The starting design is a 91-residue helical minibinder set against an R3H domain-containing protein from the Microgenomates group; the target sequence may be just one domain of that protein.

Target: MPAKKKETNTEVAQKLSEELLILMGVDAKIDVSEDKENQALVINISSDNETGLLIGRHGQTLLSFQAAIGMMLKQKLGEWIRVIVNVGDWRQKEEEHLKDLAESTAERVRTTGEPQPIYNLTPSQRRIVHLTLSEEPDLSTESEGEGEERYLVVKKKEK

Starting binder: SDFEAFLAGLSEDERRVLEELMEAAKDNPEESKRLRSFMRKMQKLQKKGKRGMVSAPLNFLKVVAQRRNLENLSKAIKLLIRIAEDMVDDQ

Predicted complex (target, then binder):
């Protein structure tokens, strides 16, 4: 018997994503592509009326879906492959919001001269704020606290 | 104990999810048994320093449970147990 054609990584990821969406009871469209520059699979999910469920609070559902697909791909293909899941433009909008928050906080530090805390951010959100402000020569950022109480402090650099 | 250390290593939200799943399964012996097996696999991953592989399965199960489809929840638990076995044995 001739050998069957092997499924591509994108075809496997498509099927696994469909399986997860079925388990979630969500009717959505999936488009998987390769980002060859970053060696990642990009999974774009869209739904006419269940976008909020797919994202979840603070993107928690989206990130859990992404991690689950990564584990399923590792099991199926035998190797770790970077996976990026998008639901609409949520990641772009969240990044823009965090950049705006970083900029407004920086303005308050410059105006008052006092350190300014930012609470209720996830580790990835703190990283975005930190990277945004790392381009400012007069400011520094540090994480303080532990676990779920960890927060970011924005302050002027000491001379 | 090891189980208490496992629970202490979860976030407050993760503990709440687990408690909700246990309460939902308490009157179904087979589902309770599967959930305990799932928790043992998660505990093993946590001991191996793979805590990141604990949060995603718990949050996914929460989403599936909120849809109130017990057949899908059972399938999701079985899927995640198989994935967890691979991750524990892979090292």

All structures and binding outcomes here are computed predictions, and none has been measured.

The binder sits on the target mainly through its fourth and fifth helices. On helix 4, F60, V63 and V64 cover a hydrophobic patch around the target's L23 and M24, flanked by the binder's polar N59 and R67. Helix 5 and nearby loops reach the target's M71, M72, K74, Q75 and W80.

## Variant 1

The first variant is N59→H/V63→Q/D86→Q. The binder's N59 hydrogen-bonds to target Q60 and S64, V63 rests against target M24 and T61, and D86 meets target Q75.

By the model, it is far less likely to bind than the start, and no reliable pose emerges. A polar glutamine may suit the hydrophobic patch poorly, and histidine may miss asparagine's hydrogen bonds, but the changes cannot be judged separately.

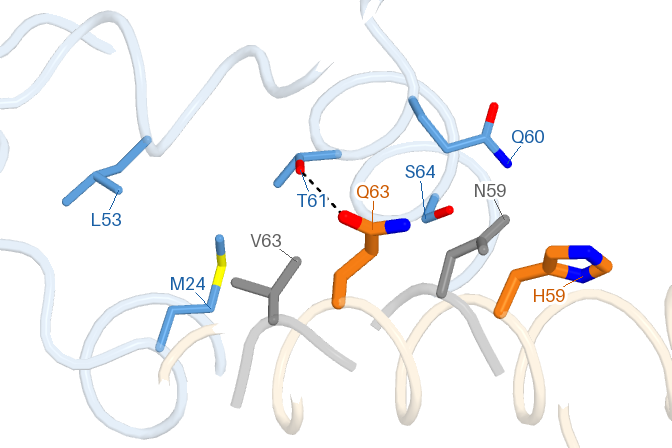
V63→Q and N59→H near target M24, Q60, T61 and S64, with old side chains gray, new ones orange and target residues blue. The close-ups each come from a single predicted structure, whose polar contacts are dashed; the text counts only contacts that most of the models share.

## Variant 2

In M53→N/I83→T, two hydrophobic side chains become smaller and polar. The binder's M53, in a loop, lies against target M71 and W80, while I83 on helix 5 touches target M71 and M72.

This scores below the start. N53 finds no steady partner, T83 keeps only target M71, and the binder's F60 loses target L23. Reduced hydrophobic contact may be the cost in this setting.

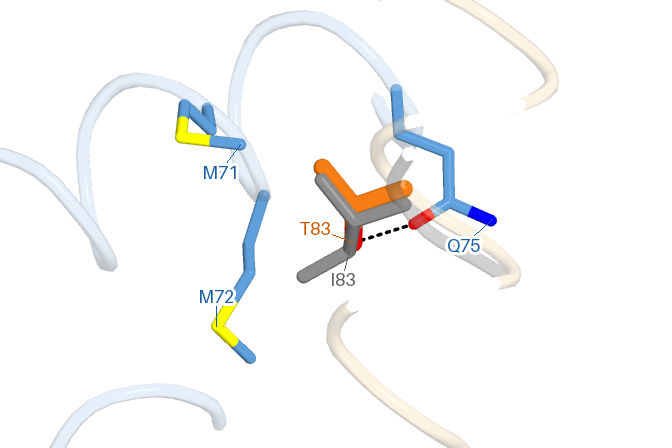
I83→T beside target M71, M72 and Q75.

## Variant 3

Next comes P57→K/I83→W. The binder's P57, on helix 4, only grazes target M71, which I83 contacts along with M72.

The pair is computed to be strongly unfavorable. K57 still just brushes target M71, and W83 adds target A68, while the binder's R67 loses target L53 and its M87 loses target W80. The bulky ring may shift the fit, though the contacts do not clearly explain so large a drop.

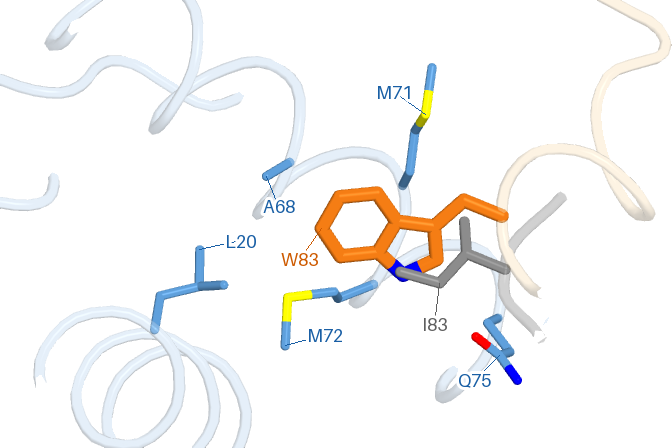
I83→W among target L20, A68, M71, M72 and Q75.

## Variant 4

F60→M/D86→Y/D90→Y alters helix 4 and the binder's tail. F60 nestles against target L20, L23 and M24, D86 touches target Q75, and D90 forms a salt bridge with target K74.

The variant scores far below the start, and the model cannot place it with confidence. A flexible methionine may fill the patch less well, and tyrosine cannot form the salt bridge, but neither explanation is isolated.

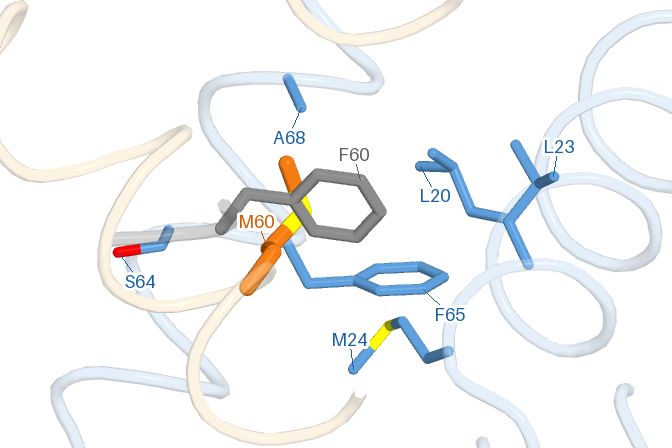
F60→M facing target L20, L23, M24, S64, F65 and A68.

## Variant 5

Here the changes are D13→L/P57→F/F60→E. The binder's D13, on helix 2, has no steady partner, P57 skims target M71, and F60 occupies the hydrophobic patch.

Binding becomes much less likely by the model, with no dependable pose. Glutamate is the natural suspect, since burying a charge among leucines and methionine is costly.

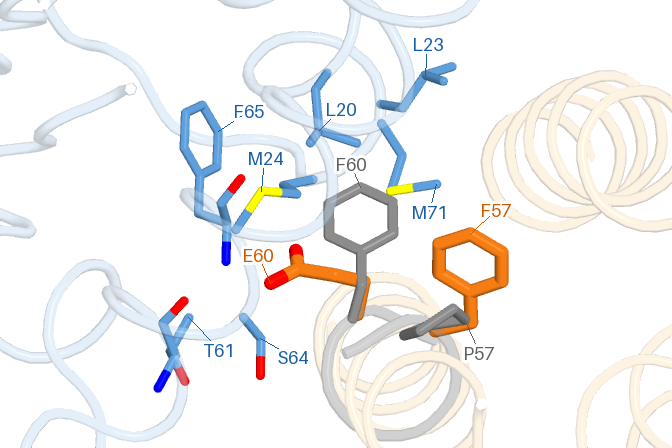
F60→E and P57→F near target L20, L23, M24, F65 and M71.

## Variant 6

N59→R/R67→H/D86→E replaces both polar flanks of helix 4 and lengthens the acid beside target Q75. N59 bonds to target Q60 and S64. R67 hydrogen-bonds to the backbone of target M24 and G25, pairs with target E50 and leans on target L53.

The computed effect is heavily unfavorable, and the pose is uncertain. Histidine, shorter and mostly uncharged, probably cannot reproduce arginine's network, while arginine may be too long for position 59.

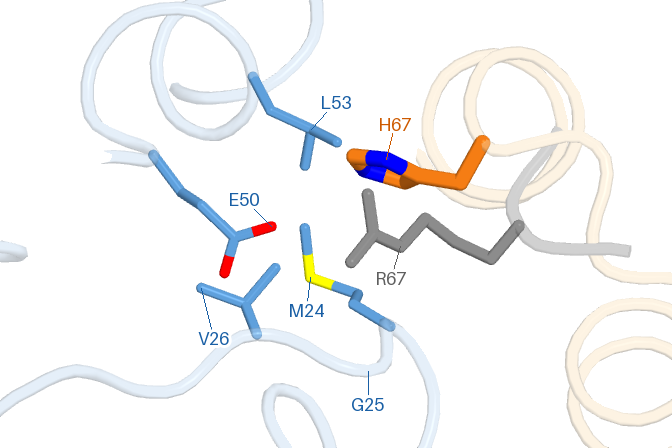
R67→H near target M24, G25, E50 and L53, with the variant laid onto the earlier design's pose.

## Variant 7

With R67→Y/N72→V/L79→R, attention extends to helix 5. Besides R67's network, the changes involve N72, which bonds to the backbone of target I22 and touches target L23, and L79, which lies against target M72.

This too scores far below the start and yields no trustworthy pose. Tyrosine lacks the charge, valine cannot hydrogen-bond through its side chain, and arginine brings charge to a hydrophobic contact. Any of these could contribute.

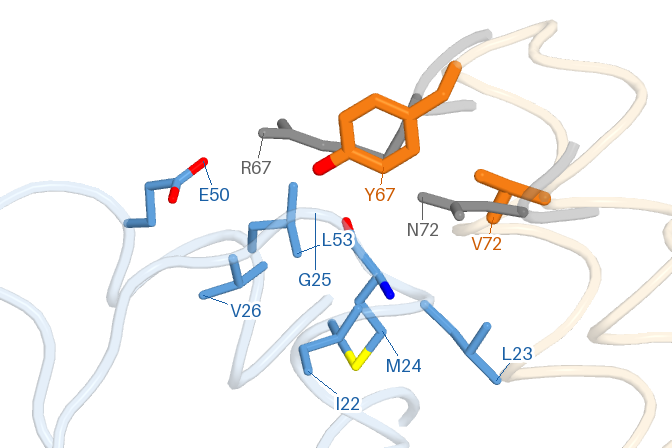
R67→Y and N72→V near target I22, L23, M24, G25 and E50, with the variant laid onto the earlier design's pose.

## Variant 8

The changes are F60→L/D86→F/M87→Q. F60 contacts target L20, L23 and M24, while in the tail D86 meets target Q75 and M87 meets target K74 and W80.

By the model, this variant is more likely to bind than the start, and it becomes the best design so far. L60 keeps target M24 but trades L20 and L23 for S64 and F65. F86 lies along target K74 and Q75, and Q87 touches target M71 and W80. The binder's V63 also gains target L53. Compact leucine may let helix 4 settle more snugly while phenylalanine broadens the tail's contact, but the credit belongs to the set.

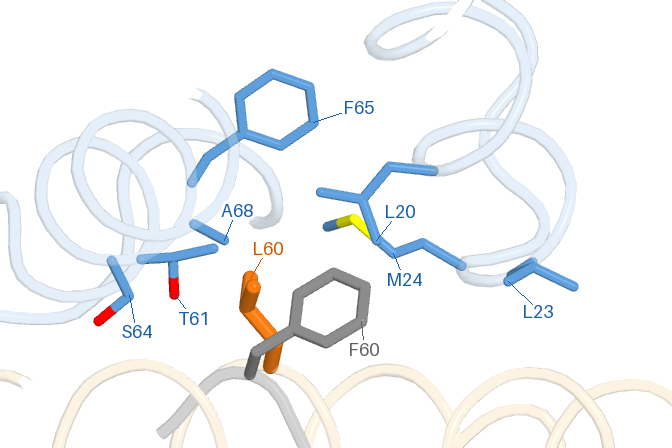
F60→L among target L20, L23, M24, S64 and F65.

## Variant 9

Building on variant 8, this one adds R51→V/M53→Q/R67→K. The binder's R51, in a loop, forms a salt bridge with target E148, M53 touches target M71 and W80, and R67 bonds to target E50 and the M24 and G25 backbone.

It scores far below the best design so far. V51 has no steady contact, and Q53 keeps only target M71. K67 retains the salt bridge and touches target G25 and L53, but the backbone hydrogen bonds vanish. The binder's V64 also loses target L23 and M24, suggesting that helix 4 sits less securely.

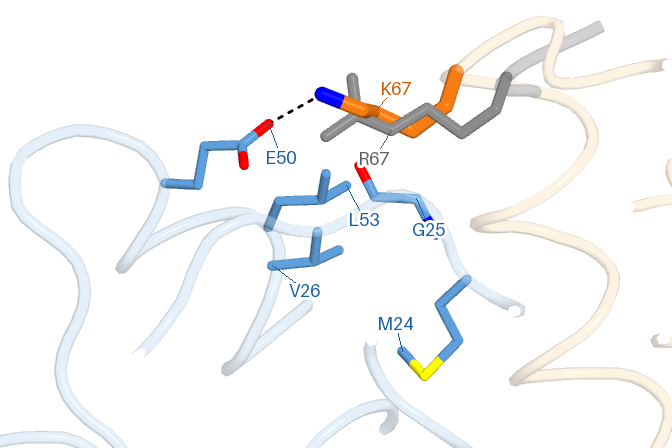
R67→K beside target M24, G25, E50 and L53.

## Variant 10

R67→K/D90→L, also made on variant 8, changes two charged residues: R67, bonded to target E50 and the backbone nearby, and D90, paired with target K74.

The combination is computed to be unfavorable. K67 again pairs with target E50 without the backbone bonds, and L90 only brushes target K74 and W80. Charge alone may be insufficient at position 67, although losing D90's salt bridge could also matter.

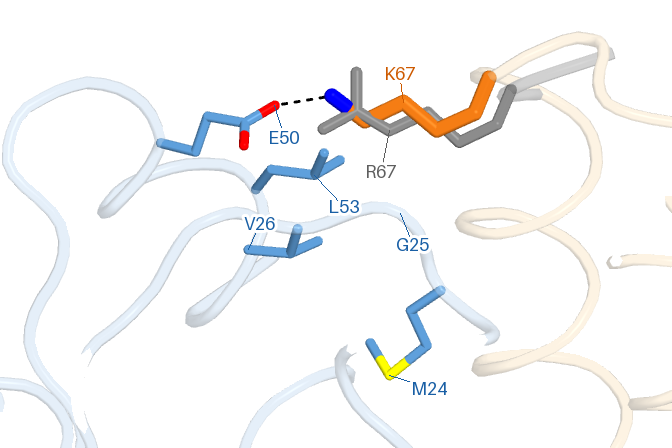
R67→K near target M24, G25, V26 and E50.

## Variant 11

R51→Q/R67→V replaces the arginines that pair with target E148 and E50, respectively.

The model finds it less likely to bind than variant 8. Q51 has no steady partner, and V67 scarcely reaches target M24 and G25. The lost polar bonds are a plausible cause, though the drop is milder than in variant 9, which kept a charge at position 67.

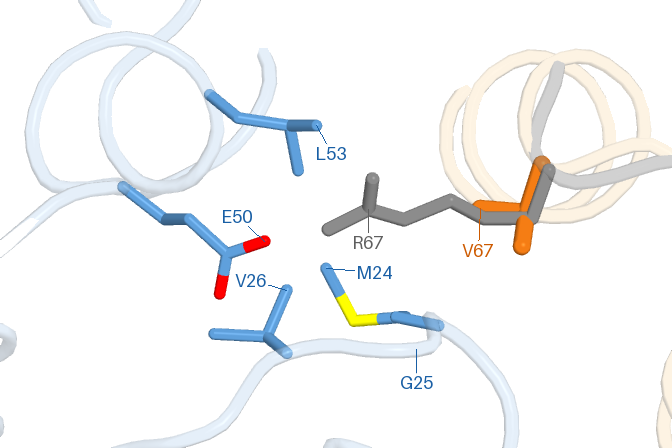
R67→V facing target M24, G25, E50 and L53.

## Variant 12

M53→N/I83→T returns, now on variant 8. As before, M53 touches target M71 and W80, and I83 touches target M71 and M72.

This time the pair scores above its parent and is carried forward as the best design so far. N53 again has no steady contact, but T83 reaches target A68, M71 and M72. The binder's L79 gains target E19 and its R82 regains a backbone hydrogen bond with target Q75, while its N72 loses the bond to target I22. Perhaps the earlier changes at 60, 86 and 87 let helix 5 settle around the smaller threonine. The contrast with variant 2 shows that a change's predicted value can depend on its background.

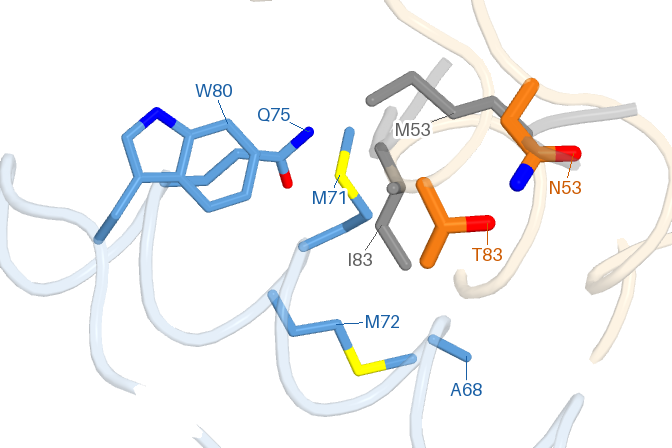
I83→T and M53→N near target A68, M71, M72, Q75 and W80.

## Variant 13

K41→P/R67→K is made on variant 12. The binder's K41, in helix 3, has no steady target contact, while R67 holds target E50 and the M24 and G25 backbone.

The result is computed to be strongly unfavorable. K67 keeps target E50 and the G25 bond but loses M24, and the binder's L79 and R82 give up their recent gains. Proline tends to break helices, so P41 may disturb the fold without contacting the target.

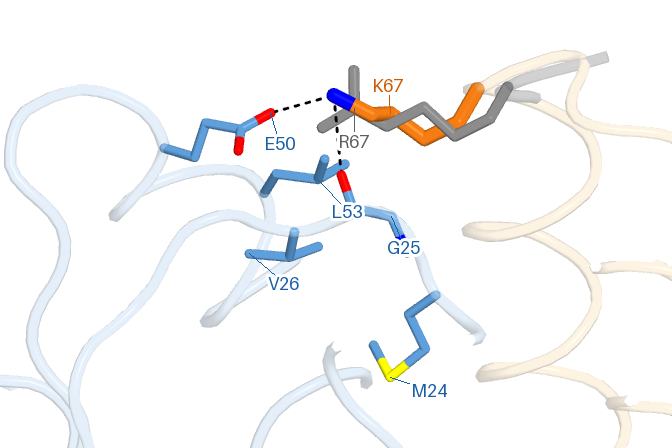
R67→K alongside target M24, G25, E50 and L53.

## Variant 14

K44→E/Q66→A/D89→N alters peripheral positions. The binder's Q66 just grazes target L53, while K44 in helix 3 and D89 in the tail have no steady partners.

It scores far below variant 12. None of the new residues makes steady contact. Elsewhere, the binder's T83 loses target A68, Q87 loses target W80 and R82 loses its bond to target Q75, while N53 and F86 gain contacts. These mixed shifts leave the large drop unexplained.

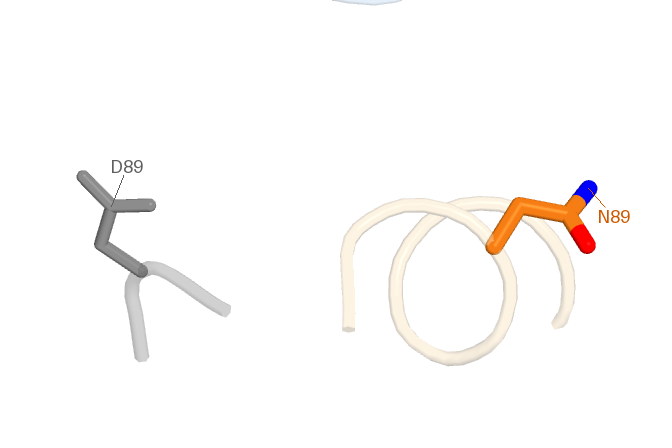
D89→N with the old binder laid onto the new pose, and no target residue close enough to be drawn.

## Variant 15

In D13→E/R82→Y, the binder's D13 starts close to the like-charged target E148, and R82 shares a backbone hydrogen bond with target Q75.

The model rates binding as much less likely than for variant 12. E13 gains a salt bridge with target R57 but stays near E148. Y82 rests against target Q75 without the hydrogen bond, and the binder's Q87 loses target W80. The new salt bridge may not offset a looser end of helix 5.

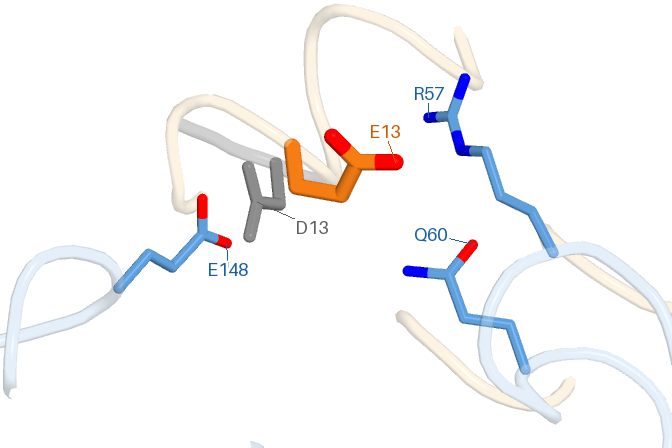
D13→E near target R57, Q60 and E148.

## What the predictions favor

The overall best is variant 12, which carries M53→N/F60→L/I83→T/D86→F/M87→Q. It scores above the start and has a confidently predicted interface.

Final binder: SDFEAFLAGLSEDERRVLEELMEAAKDNPEESKRLRSFMRKMQKLQKKGKRGNVSAPLNLLKVVAQRRNLENLSKAIKLLIRTAEFQVDDQ

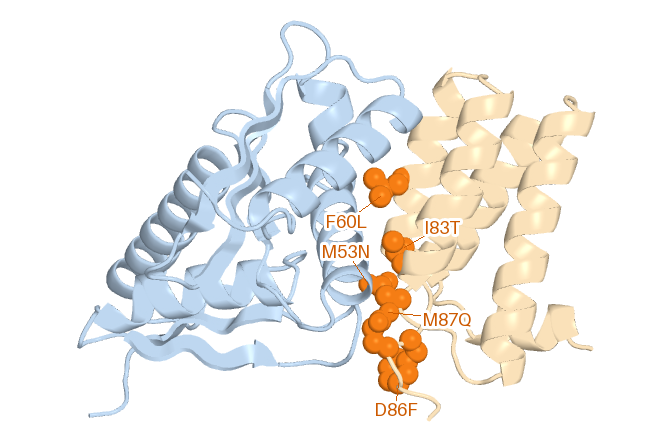
The final complex, with the target pale blue, the binder pale orange and side chains that differ from the start as orange spheres.

The predictions favor compact hydrophobic residues on helix 4, with the binder's L60, V63 and V64 gathered around target M24. Beside them, the model prefers N59, which hydrogen-bonds to target S64, and R67, which engages both target E50 and the M24 and G25 backbone. Every variant replacing either scores lower, though each also carries other changes.

On helix 5, the binder's N72, K75 and A76 cover target L23, L79 contacts target E19 and M72, and R82 shares a backbone bond with target Q75. Small T83 fits against target A68, M71 and M72, and Q87 reaches target W80. Threonine at 83 and asparagine at 53 are favored only together with L60, F86 and Q87.

The predictions argue for avoiding charged or polar residues at binder positions 60 and 63, tryptophan at 83, proline within helix 3 and substitutes for R67, even lysine. These cautions are inferred from combined changes, and such combinations can score poorly even when they lie away from the main contacts.